Mutational analysis of a minibinder against GvpLGvpF

The target was the gas vesicle synthesis protein GvpLGvpF from Eubacteriales.

Target sequence: MKQPYLLGFIRNCTDLPSEPPLSPELTRMGEHCVIWCKSPMEIFSTKQDFLSAMLQWFEQIQQLELTVLPIQSGVSVSNEVHLVELLRTYQRELELCFDKVEGCSEYCLTILKRNQEFAHLSYSALRENVQSGKEYLDRMRVWHQLIEREVLQAREIISHFSTRLTPWIKDFWSEAPQTRGAGINLGFLVSNAFKQEFINELKTLLEEVDFTDEWTGPWPPFHFSSFSLKPESFLIHESLNWGKRRVTS

Starting minibinder sequence: MPEGNSFRAVLSVLIERLPDEADRREARRMIDAVMEEIAGEPELLPYTPANARRILELARQKFPDPNSQRLVDQLSQHQRIAEFILYDSDLFS

Predicted complex (target, then binder):
């Protein structure tokens, strides 16, 4: 029994990169297509071979300036005949997502402070080699003060970047540090038409801050696809994405 | 040697996507150093998002210089894409 593994969605496309061993197929309903393939376990012998093939495929997609909505969870349909039902079920959500992200790419940025005071004082180290209860409480007080300061700095940086980059982006997301010394994560949805302007302003911003800087992209819009596939009877969700991948139909 | 759940094999895919050869060499050196330090048997460390995040966080702490931090940032971004693609998959276990 063939269970199509879902790779993503695309609008108004008939040609995809198709380098062996990954042989993506399209199923169309109206202007929307779902991209699918055989089970990765049937195609690849190792996780790293699957990962390498998928990264290459996404790179080819971006080189062709195609807009693929990636499926965040590894999901299959139980039977090939349900691919059209999938497209019908999500027709409105797909329309909304593509209206937002078509012709755009995602860029990701992590910002780290170049000089970190008390870098050795992490949450996990609070009780390490402590000599007294007073010493522990003193470490806890310092740790709390440092994380609070770092969070406030992160919020200021996030606001500064999002404001300055507003002319060139359609949307952004951010993630403040969860622990001491963690980086500030930012993501930007950028129209391909504004790519150069965005990169130029980003470089200017990065020169202005006293933080370690690095960005990646262009990527598919991983953080800007605003829907998720619901548990439908015709869907098999991979257990590792949300608990189960190997559910039988 | 194919190692379907090998942590090193998955990270090697991510490292090889760094465009600069000097960066690839330094990334391998940093990751090898961290794996040897924390895993008594590094060949037995399975790939999971939790283990990948732990190794990259430890590399960030162990190599505080700006160039090493830049490489950890790049690997962390690629790791997020890998998590999306593999998503703790036991597809090949």
């Amino acid at each position: 029994m063939k269970q199509p593994y879902l790779l993503g969605f695309i609008r108004n496309c008939t040609d995809l990169p198709s380098e062996p061993p990954l042989s993506p197929e399209l199923t169309r309903m109206g202007e929307h297509c779902v991209i699918w393939c055989k089970s990765p376990m049937e195609i690849f012998s190792t996780k790293q071979d699957f990962l390498s093939a998928m990264l290459q495929w996404f790179e080819q997609i971006q080189q062709l300036e195609l807009t693929v909505l990636p499926i965040q969870s590894g999901v299959s349909v139980s039977n090939e005949v349900h691919l059209v039902e999938l497209l019908r079920t999500y027709q409105r959500e797909l329309e909304l997502c593509f209206d937002k992200v078509e012709g755009c790419s995602e860029y990701c940025l992590t910002i780290l402070k170049r000089n970190q005071e008390f870098a050795h004082l992490s949450y996990s180290a609070l009780r390490e080699n402590v000599q007294s209860g007073k010493e522990y409480l003193d470490r806890m007080r310092v740790w709390h003060q440092l994380i609070e300061r770092e969070v406030l700095q992160a919020r200021e940086i996030i606001s500064h970047f999002s404001t300055r980059l507003t002319p060139w982006i359609k949307d952004f997301w951010s993630e403040a540090p969860q622990t001491r010394g963690a980086g500030i994560n930012l993501g930007f949805l950028v129209s391909n038409a504004f790519k150069q302007e965005f990169i130029n302003e980003l470089k200017t911003l990065l020169e202005e801050v006293d933080f370690t800087d690095e960005w990646t992209g262009p990527w598919p819009p991983f953080h800007f696809s605003s829907f998720s596939l619901k548990p439908e009877s015709f869907l098999i969700h991979e257990s590792l994405n949300w608990g189960k991948r190997r559910v039988t139909s | 040697m194919p190692e379907g759940n090998s942590f090193r094999a998955v990270l090697s895919v991510l490292i090889e996507r760094l465009p600069d050869e000097a960066d690839r060499r330094e990334a391998r050196r940093m990751i090898d150093a961290v794996m040897e330090e924390i895993a008594g048997e590094p060949e037995l460390l399975p790939y999971t998002p939790a283990n990948a995040r732990r190794i990259l966080e430890l590399a960030r702490q162990k190599f505080p210089d700006p160039n090493s931090q830049r490489l950890v940032d790049q690997l962390s971004q690629h790791q997020r894409i890998a998590e999306f693609i593999l998503y703790d998959s036991d597809l090949f276990s």

All structures and binding changes came from a structure prediction model's assessment of each interface, not from measurement.

1. In the Q74A mutant, predicted recognition of the target was intact. Gln74, in binder helix 4, had hydrogen-bonded to target Glu214. Alanine lost the bond but still rested against that residue, suggesting that the bond contributed little. The starting design remained the reference, the best design so far and the parent of the next mutant.

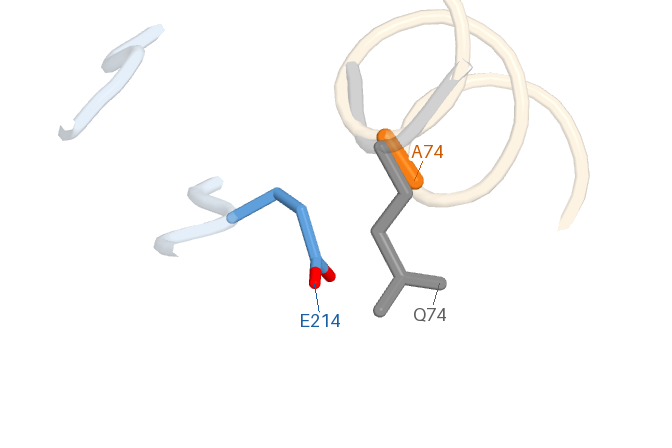
Q74A beside target Glu214, with the old side chain in gray, the new one in orange and the target residue in blue. Dashes in these pictures mark polar contacts in a single prediction; the description keeps to bonds found in a majority of the models.

2. The Y87P mutation was predicted to be roughly neutral for affinity. Binder loop residue Tyr87 had only grazed target Gln72, whereas proline lay against target Ser73. Binder Phe84 also exchanged target Pro70 and Ile71 for His223. These changes may have offset each other, and the mutation was not kept.

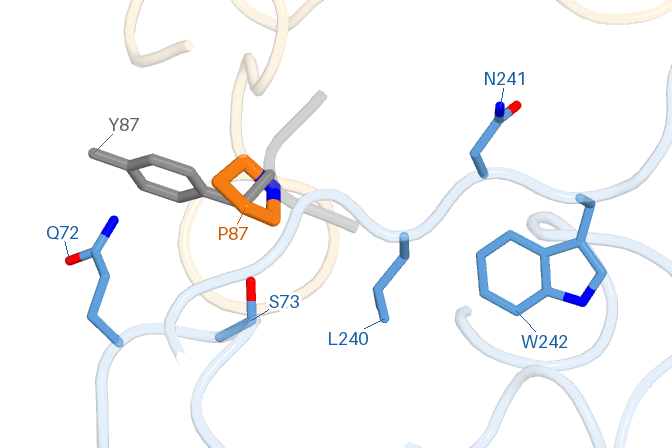
Y87P with target Gln72, Ser73 and Leu240 to Trp242.

3. Modelled binding strength for Y47D/R60F/L91R seemed level with the reference. In binder helix 3, Phe60 preserved the contact with target Leu112 and added Lys113, while binder loop residues Asp47 and Arg91 only brushed the target. The pose shifted, forming a salt bridge from binder Arg53 to target Glu175 but costing binder Asp73 and Gln77 contacts with the target's strands. The reference was unchanged.

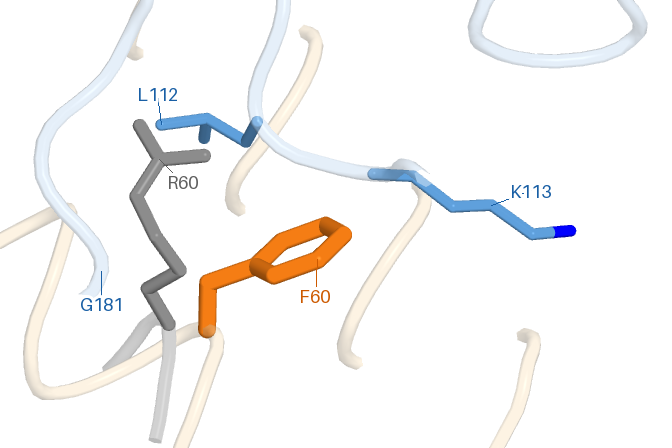
R60F with target Leu112, Lys113 and Gly181.

4. In the E3Q/L14F/F84Q mutant, predicted recognition was poorer. Phe84, in binder helix 4, had nestled against target Pro70, Ile71, Gln72 and Phe222; glutamine reached only Phe222. Binder Phe14 met target Leu51, and binder position 3 lost a marginal contact. Losing the ring at position 84 was a plausible cause, although it was not tested alone. The mutations were discarded.

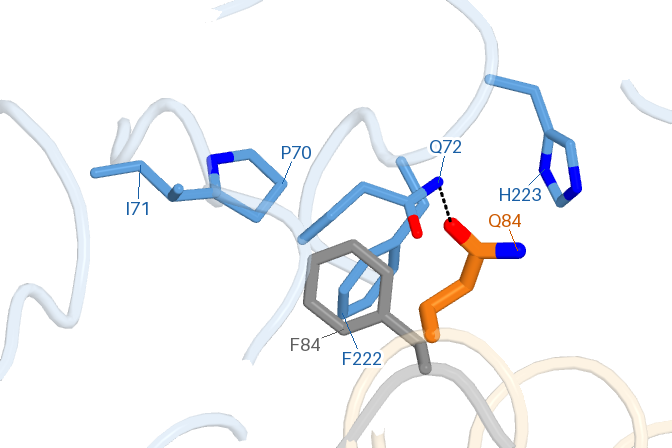
F84Q with target Pro70, Ile71, Gln72, Phe222 and His223.

5. The R17Y/E57T/L86E mutations greatly reduced predicted affinity and were dropped. The mutant could not be placed reliably, so only the former contacts offered clues. Binder Arg17, in helix 1, had formed a salt bridge with target Glu59, and binder Leu86, in helix 4, had fitted against target Lys47, Phe50 and Leu51. Binder Glu57 had been peripheral. Breaking the ion pair and putting charge on a hydrophobic patch could both have contributed.

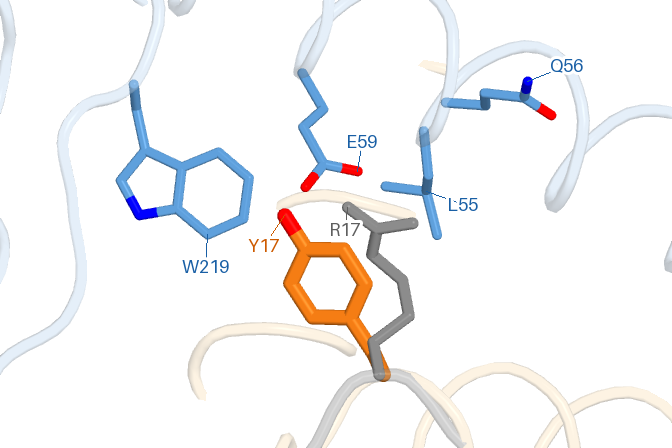
R17Y, laid onto the earlier design's pose, with target Leu55, Gln56, Glu59 and Trp219.

6. Computed binding strength for D73S was higher than for the reference. Asp73, in binder helix 4, had leaned on target Thr110. Serine hydrogen-bonded to that residue's backbone and touched target Leu112, while binder Arg60 gained a bond to the backbone of target Gly181. A small, neutral side chain may have suited a site near the acidic target residues Asp213 and Glu214. This mutant became the reference.

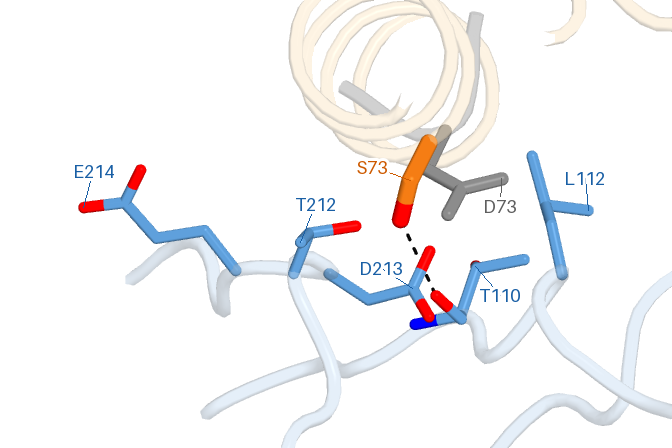
D73S with target Thr110, Leu112 and Thr212 to Glu214.

7. In the E3D/Q77T/L86W mutant, recognition was predicted to be poorer. Binder Gln77, in helix 4, had hydrogen-bonded to target strand residues Glu214 and Thr216; the shorter threonine bonded to target Thr110 instead. At binder position 86, tryptophan gave up target Leu51 and reached Leu240 and Trp242, while binder Asp3 made no lasting contact. The pose shifted, and binder His78 and Phe84 lost packing. Either helix 4 mutation might have been responsible, and the reference stood.

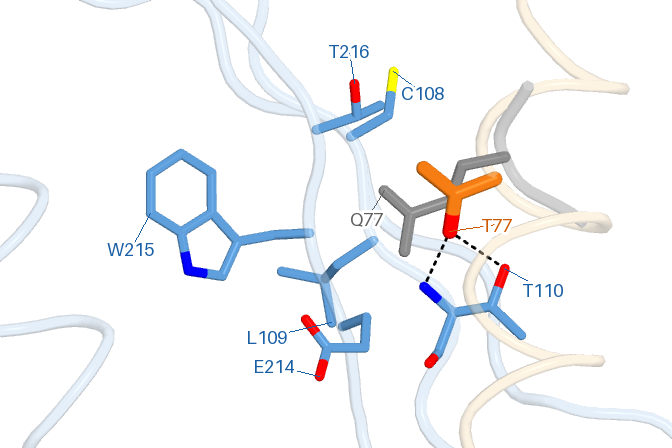
Q77T with target Cys108 to Thr110 and Glu214 to Thr216.

8. The N5D/R80K/I81G mutations sharply reduced modelled affinity and were not kept. Binder loop residue Asp5 gained a salt bridge to target Lys47. In binder helix 4, however, Lys80 failed to reproduce arginine's bridge to target Glu175, and Gly81 lost isoleucine's packing against target Trp219 and Phe222. These losses probably outweighed the gain, and glycine may also have loosened the helix.

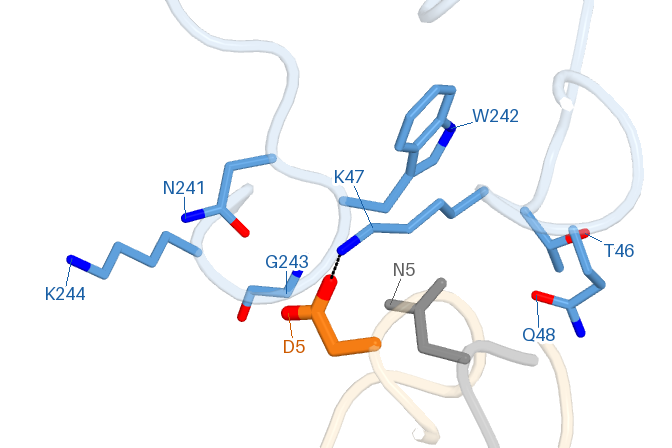
N5D with target Thr46 to Gln48 and Asn241 to Lys244.

9. Predicted binding strength for A9G/Q74A/H78M exceeded that of the reference. Binder Gly9 replaced packing against target Gln48 with a backbone hydrogen bond, and binder Ala74 still touched target Glu214. Binder Met78, like histidine, lay against target Trp219, whose ring may have favored a flexible, nonpolar partner. Binder Gln77 gained a hydrogen bond to target Thr110 as binder Ser73 lost its own. Q74A alone had been neutral earlier, but no single mutation could be credited. All three entered the reference.

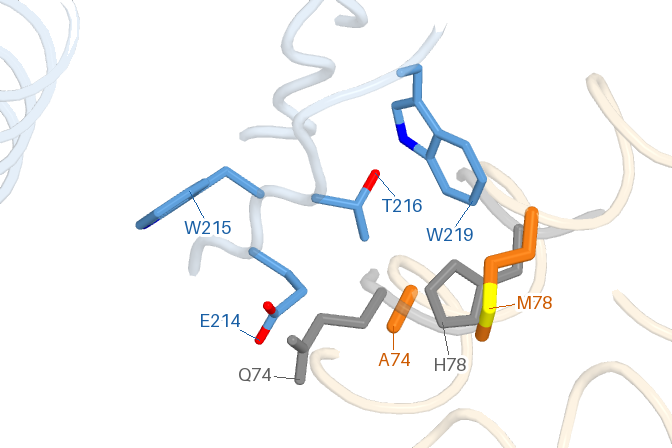
Q74A/H78M with target Glu214, Trp215, Thr216 and Trp219.

10. In the E16D/I55V/Y87G mutant, computed recognition was essentially intact. Binder positions 16 and 55, in helices 1 and 3, had no persistent target contact before or after these conservative changes. Binder Gly87 lost tyrosine's backbone hydrogen bond to target Ser73, apparently at little cost. The reference was retained.

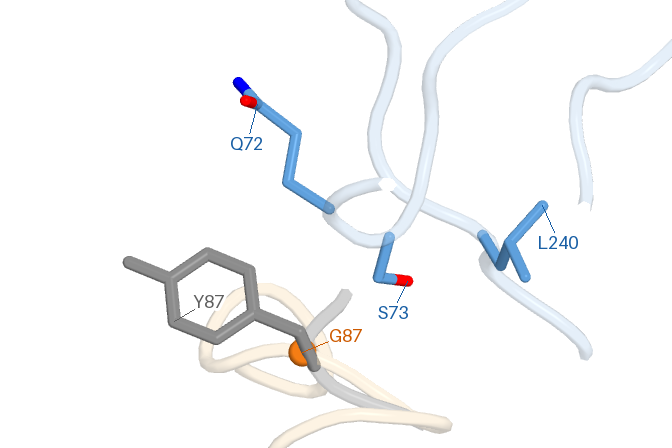
Y87G with target Gln72, Ser73 and Leu240.

11. The I55V/I81P/S89D mutations were predicted to reduce affinity severely and were discarded. Binder positions 55 and 89 did not engage the target, and binder Pro81 still met target Trp219 and Phe222, so contacts at the mutated sites did not explain the loss. Proline lacks a backbone amide hydrogen and may have distorted helix 4.

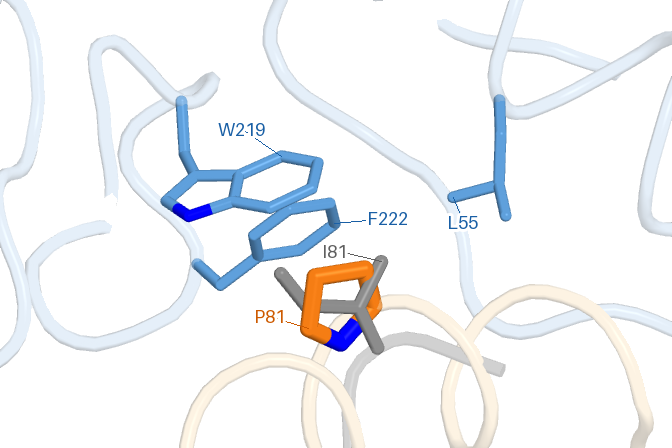
I81P with target Leu55, Trp219 and Phe222.

12. Modelled binding strength for Y87G alone seemed level with the reference. The binder loop again lost its hydrogen bond to target Ser73, supporting the view that neither this bond nor the tyrosine ring was needed. The reference stayed as it was.

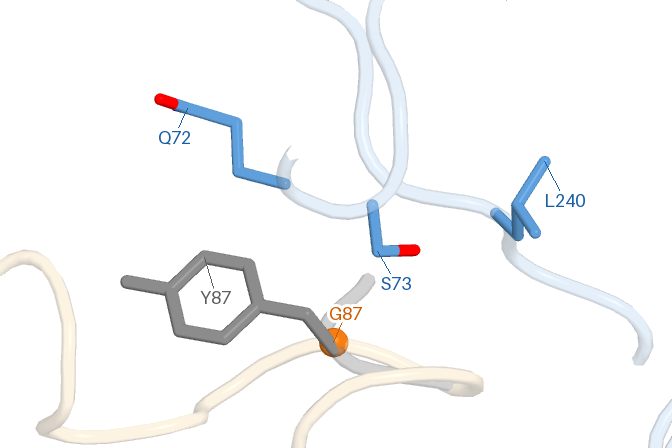
Y87G beside target Gln72, Ser73 and Leu240.

13. In the F7A/G9A/Y87G mutant, predicted recognition was better. In binder helix 1, Ala9 restored packing against target Gln48, while position 7 had no stable target contact with either side chain. Binder Gly87 only skimmed target Ser73. Because Y87G alone had been neutral, the gain presumably involved F7A, G9A or the combination, perhaps through alanine's preference for helices. This mutant became the reference.

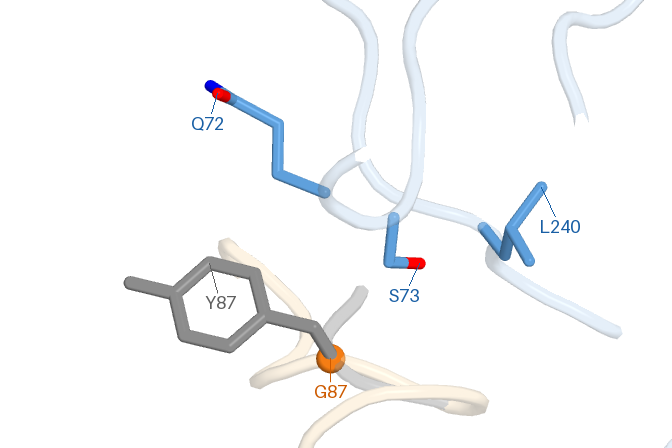
Y87G shown with target residues Gln72, Ser73 and Leu240.

14. The L91Y mutation was about neutral for computed affinity and was not adopted. Binder loop residue Leu91 had made no regular contact, whereas tyrosine grazed target Trp173, Glu175 and His223. Binder Phe92 also settled against target Phe222 and His223. Extra contact at this end of the chain brought no evident benefit.

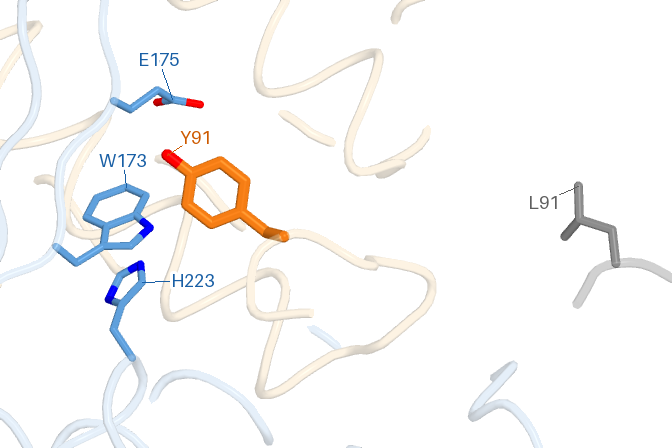
L91Y, with the old binder laid onto the new pose, beside target Trp173, Glu175 and His223.

15. Expected binding strength for M1N/A9N/D90L was similar to that of the reference. Binder Asn9 kept the contact with target Gln48, and binder loop positions 1 and 90 remained unengaged. The pose shifted, with binder Gly4 and Asn5 losing hydrogen bonds to the target backbone as binder Val10 reached target Lys47. The mutations were not carried forward.

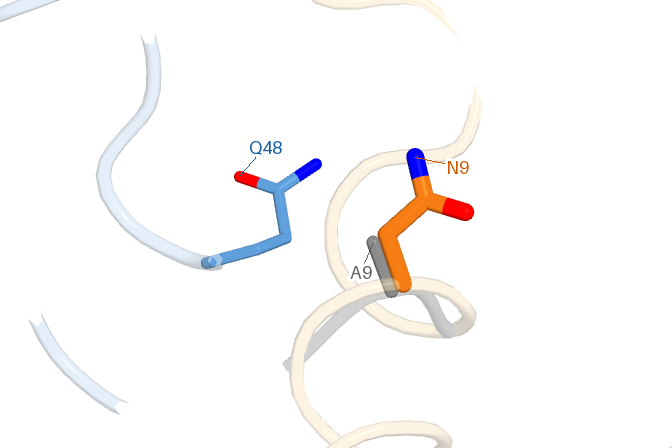
A9N with target Gln48.

The best design overall was mutant 13, which was predicted to bind far better than the start and had a confidently modelled interface. Its net mutations were F7A/D73S/Q74A/H78M/Y87G, position 9 having returned to alanine.

Final sequence: MPEGNSARAVLSVLIERLPDEADRREARRMIDAVMEEIAGEPELLPYTPANARRILELARQKFPDPNSQRLVSALSQMQRIAEFILGDSDLFS

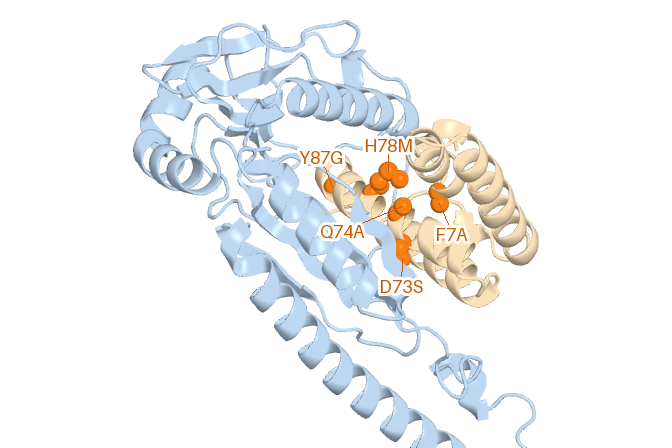
The final complex, with the target in pale blue, the binder in pale orange and side chains that differ from the start as orange spheres.

The predictions favored an interface carried mainly by binder helix 4. Its nonpolar side chains were Met78 and Ile81 against target Trp219, an aromatic Phe84 against target Pro70 to Gln72 and Phe222, and aliphatic Ile85 and Leu86 on the target helix around Leu51. Facing the target's strands, the favored binder had a small, uncharged residue at 73, a glutamine at 77 long enough to bond to target Glu214 and Thr216, and Arg80 paired with target Glu175. Binder helix 1 added Ala9 and Val13 against target Gln48, and Arg17 paired with target Glu59.

Binder positions 74, 87 and 91 tolerated change. The predictions disfavored mutants with glycine or proline at 81, glutamine at 84, a charged or very bulky residue at 86, threonine at 77, or replacements for Arg17 or Arg80. Each of these came with other mutations, so their individual costs remained inferences.